# Side-chain recognition between a minibinder and a helix-turn-helix regulator

The target was a helix-turn-helix transcriptional regulator from Oligoflexus.

Target sequence: MKPDVKVPIAAFSKKYNLSPREQDVLRLMIDRVVNAEDISQKLGISQNTVRIHVKNINNKVGARSKTEILSAFIDFLESYYERILSGGAQEPHQVPT

Starting minibinder: DEDEEEEEEEEEEIIEELRRLKRRLIRKIDELIERIEERRRRREEDEEDEEDDDDIKELIDFLRKLIELKIIEIAMKARP

The two are predicted to dock like this:
């Protein structure tokens, strides 16, 4: 079963203040659509506009390459899922003895 | 009469195995990133850096496996 990455991508985008278009580019990369030509066809925009979106993601994340963007996303996922694992038990049930 | 204690122990063992798999996967991710970065260092010449699509896709495949393991762990821990 393929994992649903929609929620962690949205959370990552909020952390780094990515625009909706930049979020769409990141989502396509995680779906293995990684070069400007393929991304541009999926989004219906020019390849140059895709390159600008990737550059803006790099600047916002503090990355210099797609590899570093993905590395930052991996680091984010570790923290993201650790919060879910800890927070998922916040409401204790009353259990009769 | 069968096996509540055994089932709980099996679940704990499964969770520990998932964590071991996650650590191994993280190690493989780090090794891949290091190899990609070493390739970039070897290309310090004035050649324009376009990242190899295959390298990026391989990294994404490991990333997706990592997400899958985390979702399984969450699902197992959410069970009463």

All structures and binding outcomes described here were predicted by computation, not measured.

## 1. Positions 63, 67 and 73

The first variant changed L to F at position 63, I to K at 67 and E to R at 73. Binder L63 had touched target F73 and I74; binder I67, target V5, L77 and Y81; and binder E73, target L85.

Predicted binding deteriorated sharply versus the starting design, which remained the incumbent. No reliable complex emerged, possibly because lysine brought charge into a hydrophobic patch.

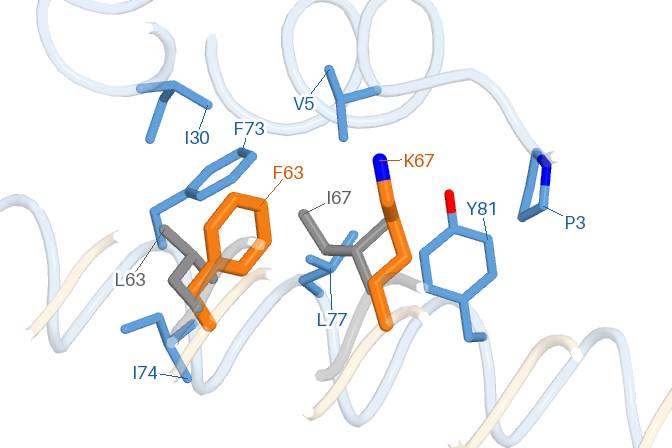
L to F at 63 and I to K at 67 (old side chains gray, new orange), with target V5, F73, I74, L77 and Y81 (blue). These views use one predicted model apiece and draw its polar contacts as dashes; only those that persist from model to model count as bonds in the text.

## 2. Positions 29, 57 and 59

I to W at position 29 accompanied K to I at 57 and L to K at 59. On the target, position 29 had grazed I74, 57 had touched R32 and V34, and 59 had touched T67 and L70.

Should these substitutions be made, the prediction ran, recognition would deteriorate greatly. The binder could not be placed confidently; burying lysine at 59 was one plausible cause.

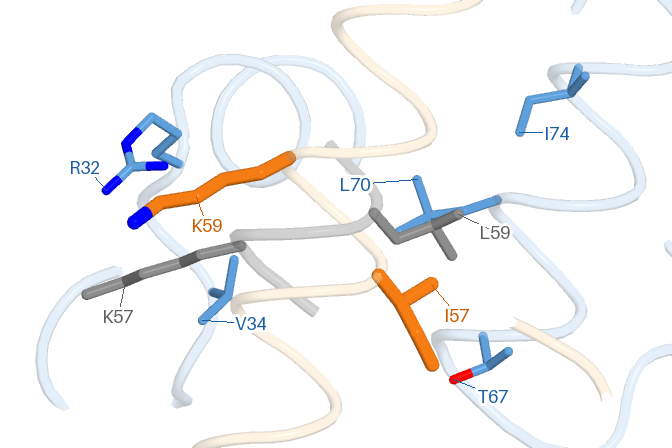
L to K at 59 and K to I at 57, superimposed on the earlier pose, with target R32, V34, T67 and L70.

## 3. Positions 71 and 73

The substitutions were I to L at position 71, which had contacted target P3, and E to I at 73, which had contacted target L85.

Under this pair, predicted affinity moved downward. Binder L71 added target Y81, but I73 found no lasting partner. The binder shifted and its E51 lost target S65 and K66, perhaps explaining the decline.

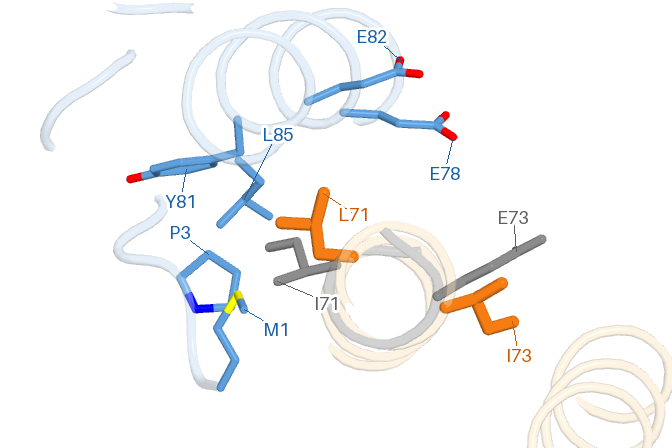
I to L at 71 and E to I at 73, the old binder superimposed on the new pose, with target P3, Y81 and L85.

## 4. Positions 51, 63 and 73

E to D at position 51 joined L to K at 63 and E to N at 73. Binder E51 had hydrogen-bonded to target K66 and T67, while the other two had rested on target F73, I74 and L85.

When it came to this variant, modelled binding got much worse, with no dependable pose. Charge at the hydrophobic position 63 was a likely liability, although the shorter acid at 51 could also have contributed.

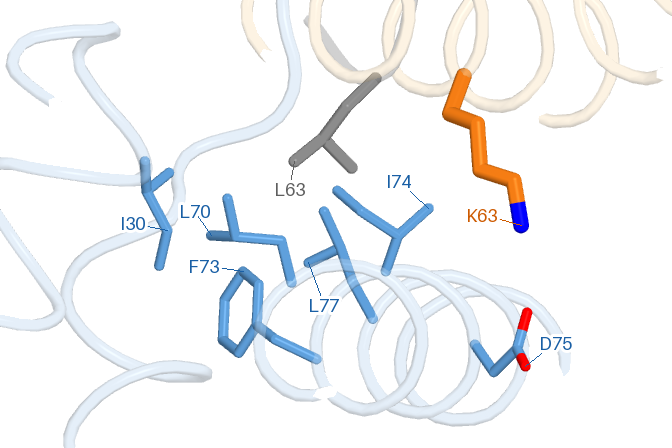
L to K at 63, with target L70, F73, I74 and L77.

## 5. Positions 66 and 71

L to F at position 66 was paired with I to L at 71. The former site had skimmed target I74 and E78, and the latter had touched target P3.

Applied to the incumbent, the pair was roughly binding-neutral in the prediction and was not kept. Binder F66 met target E78, and binder L71 met target Y81. Leucine thus seemed tolerable at 71, casting suspicion on position 73 in variant 3.

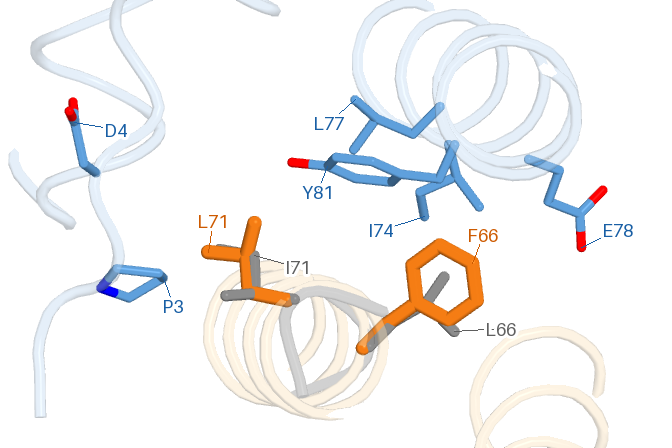
I to L at 71 and L to F at 66, with target P3, E78 and Y81.

## 6. Positions 26, 29 and 61

This variant combined I to A at position 26, I to N at 29 and D to G at 61. The isoleucines had brushed target E78 and I74, and the aspartate had formed a salt bridge with target R32.

Computed binding deteriorated greatly versus the incumbent. None of the new residues held a stable target contact. The lost bridge may have mattered, as may the poor helix-forming tendencies of glycine and asparagine.

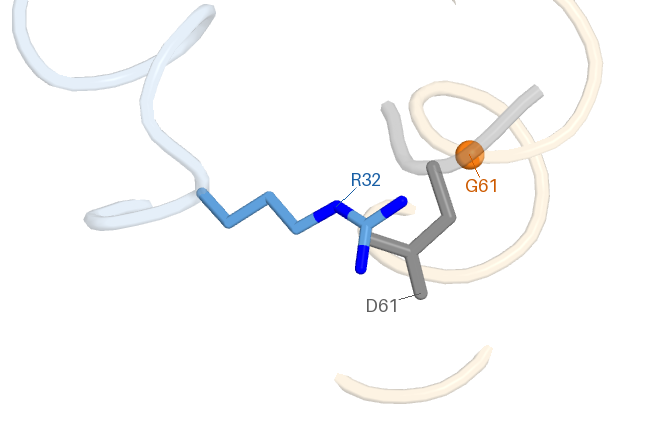
D to G at 61, with target R32.

## 7. Positions 67 and 74

I to T at position 67 came with I to Q at 74. Together, these isoleucines had covered target V5, L77, Y81, I84 and L85.

Should both be replaced, recognition was expected to deteriorate severely. The pose moved, threonine retained only target L77, and glutamine scarcely reached target E82 and L85. Polar side chains apparently suited this hydrophobic surface poorly.

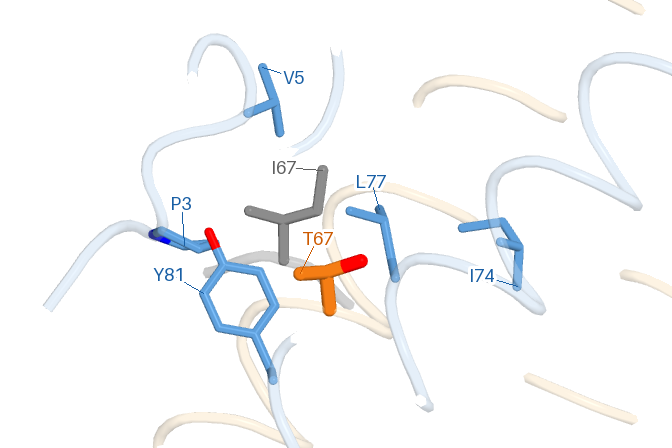
I to T at 67, with target V5, L77 and Y81.

## 8. Positions 26 and 56

I to R at position 26 accompanied I to L at 56. Binder I26 had grazed target E78, while binder I56 had lain against target V34, K66 and T67.

Under these substitutions, predicted affinity moved upward, and the variant became the incumbent. Arginine formed a salt bridge with target D75, and leucine retained target V34 and K66. The new charge pair was the likelier benefit, though neither substitution was tested alone.

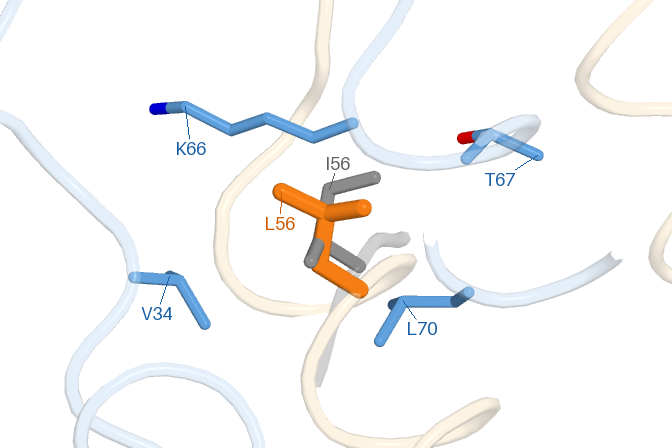
I to L at 56, with target V34, K66, T67 and L70.

## 9. Positions 51, 53 and 56

The changes were E to Q at position 51, D to R at 53 and L to G at 56. On the target, the glutamate had hydrogen-bonded to K66 and T67 and the aspartate to N35, while the leucine had touched V34 and K66.

When it came to this trio, predicted binding got far worse, and no trustworthy arrangement was found. Glycine plausibly removed packing and loosened the second helix, while glutamine lacked the charge that suits backbone amides.

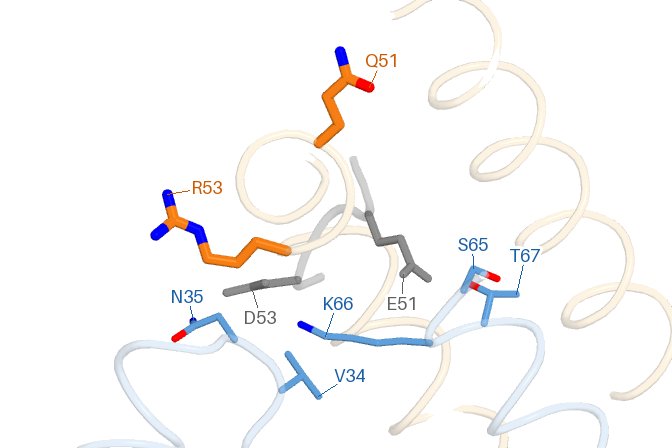
E to Q at 51 and D to R at 53, superimposed on the earlier pose, with target N35, S65, K66 and T67.

## 10. Positions 26 and 29

R to K at position 26 was combined with I to N at 29. The arginine had paired with target D75, and the isoleucine had rested on target S71.

Applied to the incumbent, these substitutions strongly disfavored modelled binding. Lysine lost the salt bridge despite keeping the charge, while asparagine hydrogen-bonded to target S71. Arginine's reach may have mattered, but asparagine at 29, shared with variant 6, was also suspect.

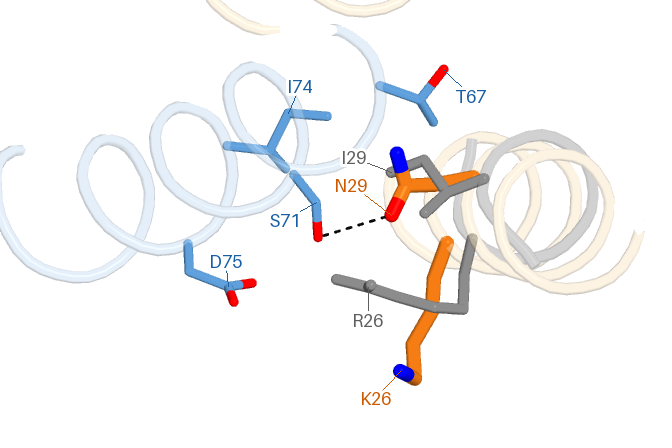
I to N at 29 and R to K at 26, with target S71 and D75.

## 11. Positions 36, 64 and 74

I to Q at position 36 joined R to K at 64 and I to W at 74. On the target, position 36 had skimmed S65 and T67; 64 had engaged P3, D31 and the I30 backbone; and 74 had covered Y81, I84 and L85.

Predicted binding deteriorated versus the incumbent. Glutamine hydrogen-bonded to target S65 and T67, but lysine lost the salt bridge to target D31 and tryptophan kept only target L85. The losses presumably outweighed the new bonds.

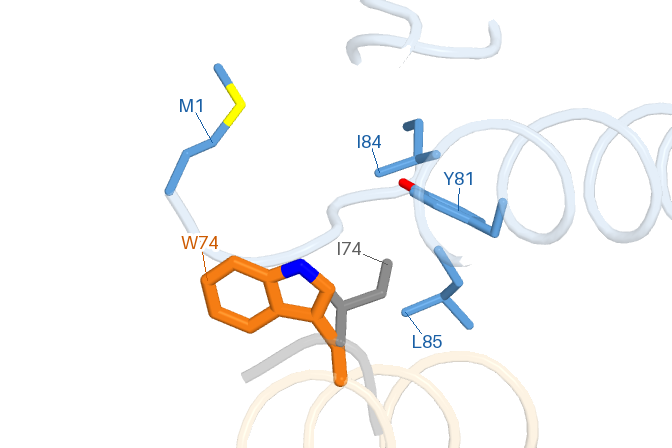
I to W at 74, with target Y81, I84 and L85.

## 12. Positions 22, 26 and 67

This variant carried K to R at position 22, R to V at 26 and I to F at 67. On the target, the old residues had respectively brushed E78, bridged to D75, and touched P3, L77 and Y81.

Should all three be made, recognition was predicted to deteriorate greatly. Binder R22 paired with target E78, and binder F67 contacted target D4, V5, L77 and Y81. Valine forfeited the bridge to target D75, a possible cause, although the bulkier ring at 67 could not be excluded.

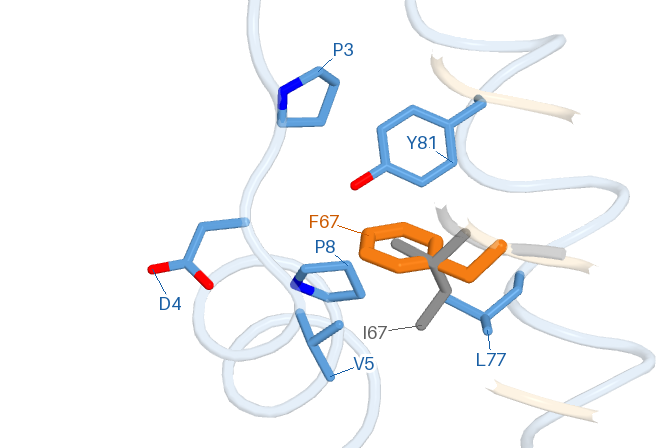
I to F at 67, with target D4, V5, L77 and Y81.

## 13. Positions 53, 60 and 70

D to K at position 53 came with I to V at 60 and K to Y at 70. Their respective target partners had been V34 and N35; I30, R32 and L70; and Y81.

Under this combination, computed affinity moved upward, giving a new incumbent. Lysine bridged to target D38, and valine preserved the old contacts. Tyrosine spread across target E78, Y81, E82 and L85, hydrogen-bonding to E82. Binder K22 and R26 also gained bridges to target E82 and E78. Broader packing and charge pairing probably both helped.

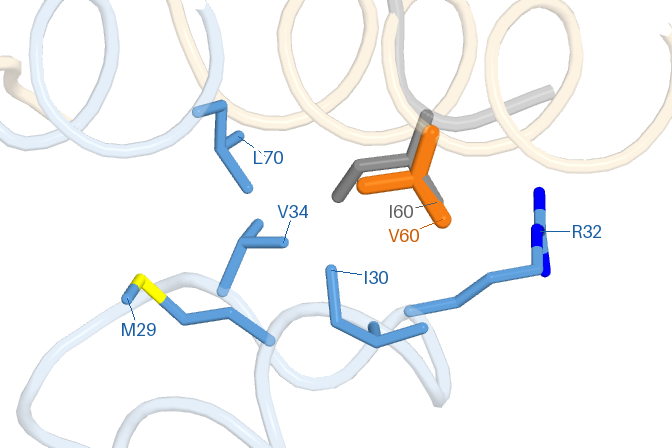
I to V at 60, with target I30, R32 and L70.

## 14. Positions 33, 60 and 70

I to Q at position 33 accompanied V to I at 60 and Y to F at 70. Binder I33 had touched target T67 and S71, while V60 and Y70 had held the contacts just described.

When it came to these changes, predicted binding got worse. Glutamine hydrogen-bonded to target S65 and E68, position 60 kept its partners, and phenylalanine retained only target E78 and Y81. This suggested a role for the tyrosine hydroxyl, though altered packing at 33 offered another explanation.

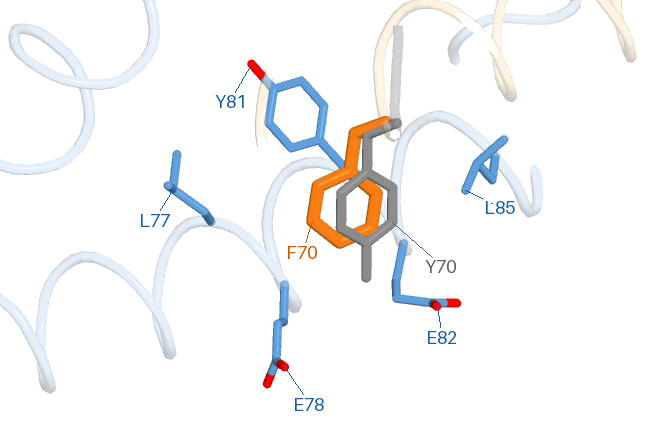
Y to F at 70, with target E78, Y81, E82 and L85.

## 15. Positions 37, 48 and 57

The substitutions were E to L at position 37, E to D at 48 and K to L at 57. Binder E37 had contacted target S65 and T67, close to the like-charged target E68. Binder E48 had hydrogen-bonded to target S65, K66 and T67, and binder K57 had touched target R32 and V34.

Applied to the incumbent, the set favored predicted binding and was retained. Binder L37 lay against target T67 and E68, binder L57 kept both partners, and binder D48 disengaged. Relief of repulsion near target E68, and perhaps R32, may have outweighed the lost hydrogen bonds.

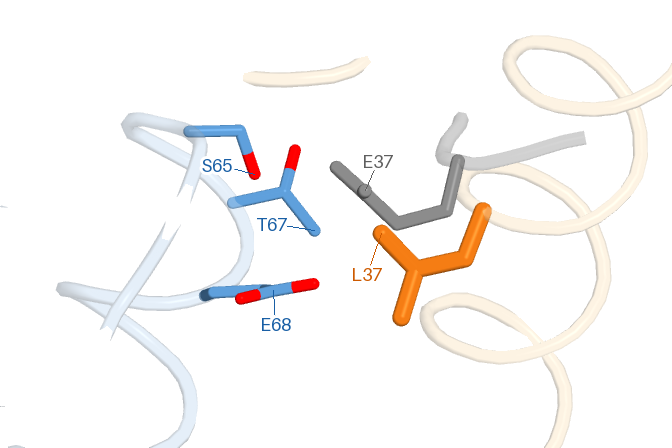
E to L at 37, with target S65, T67 and E68.

## 16. Positions 37, 51 and 64

L to Y at position 37 joined E to A at 51 and R to F at 64. On the target, the leucine had touched T67 and E68, the glutamate had hydrogen-bonded to K66 and T67, and the arginine had engaged I30, D31 and R32.

Modelled binding deteriorated versus the incumbent. Tyrosine only grazed the target, alanine held no steady contact, and phenylalanine settled against target K2, P3, V5 and I30. This packing apparently could not replace the lost polar interactions.

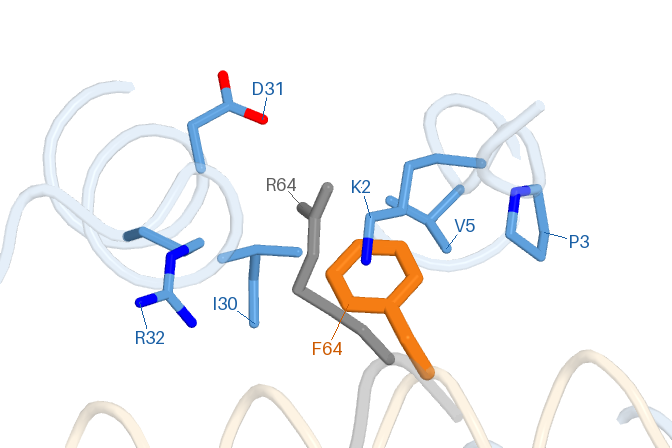
R to F at 64, with target K2, P3, V5, I30 and D31.

## What the target favored

Variant 15, which inherited the substitutions of variants 8 and 13, was the best overall, with predicted binding far better than at the start.

Final sequence: DEDEEEEEEEEEEIIEELRRLKRRLRRKIDELIERILERRRRREEDEDDEEDKDDLLELVDFLRKLIELYIIEIAMKARP

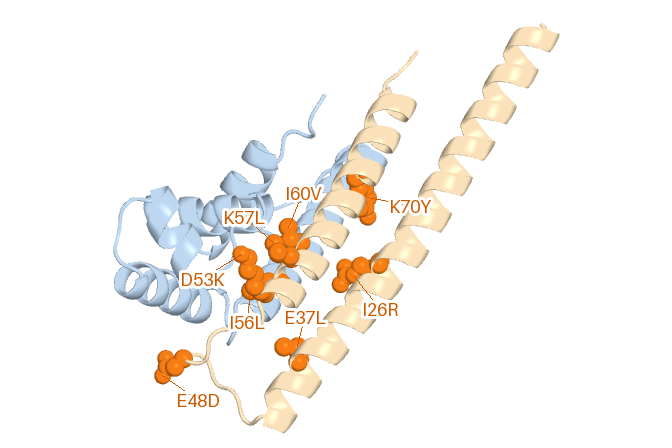
The final complex, with the target pale blue, the binder pale orange and side chains differing from the start as orange spheres.

Because substitutions came in groups, preferences at single positions remained inferences. The predictions favored aliphatic side chains at binder positions 56, 57, 59, 60, 63, 67 and 74, along the second helix that carried most of the interface. They also favored tyrosine at 70, whose ring and hydroxyl suited the partly acidic surface around target Y81 and E82.

Around this core, the preferred designs matched charges: binder R26 with target D75 and E78, and binder K22, K53, D61 and R64 with target E82, D38, R32 and D31, respectively. They kept glutamate at 51 against the backbone of target K66 and T67, and nonpolar residues at binder positions 29, 33, 36 and 37.

The predictions disfavored variants that put lysine or other polar residues on the hydrophobic face, introduced glycine into the second helix, or gave up the arginines at 26 and 64, even for lysine.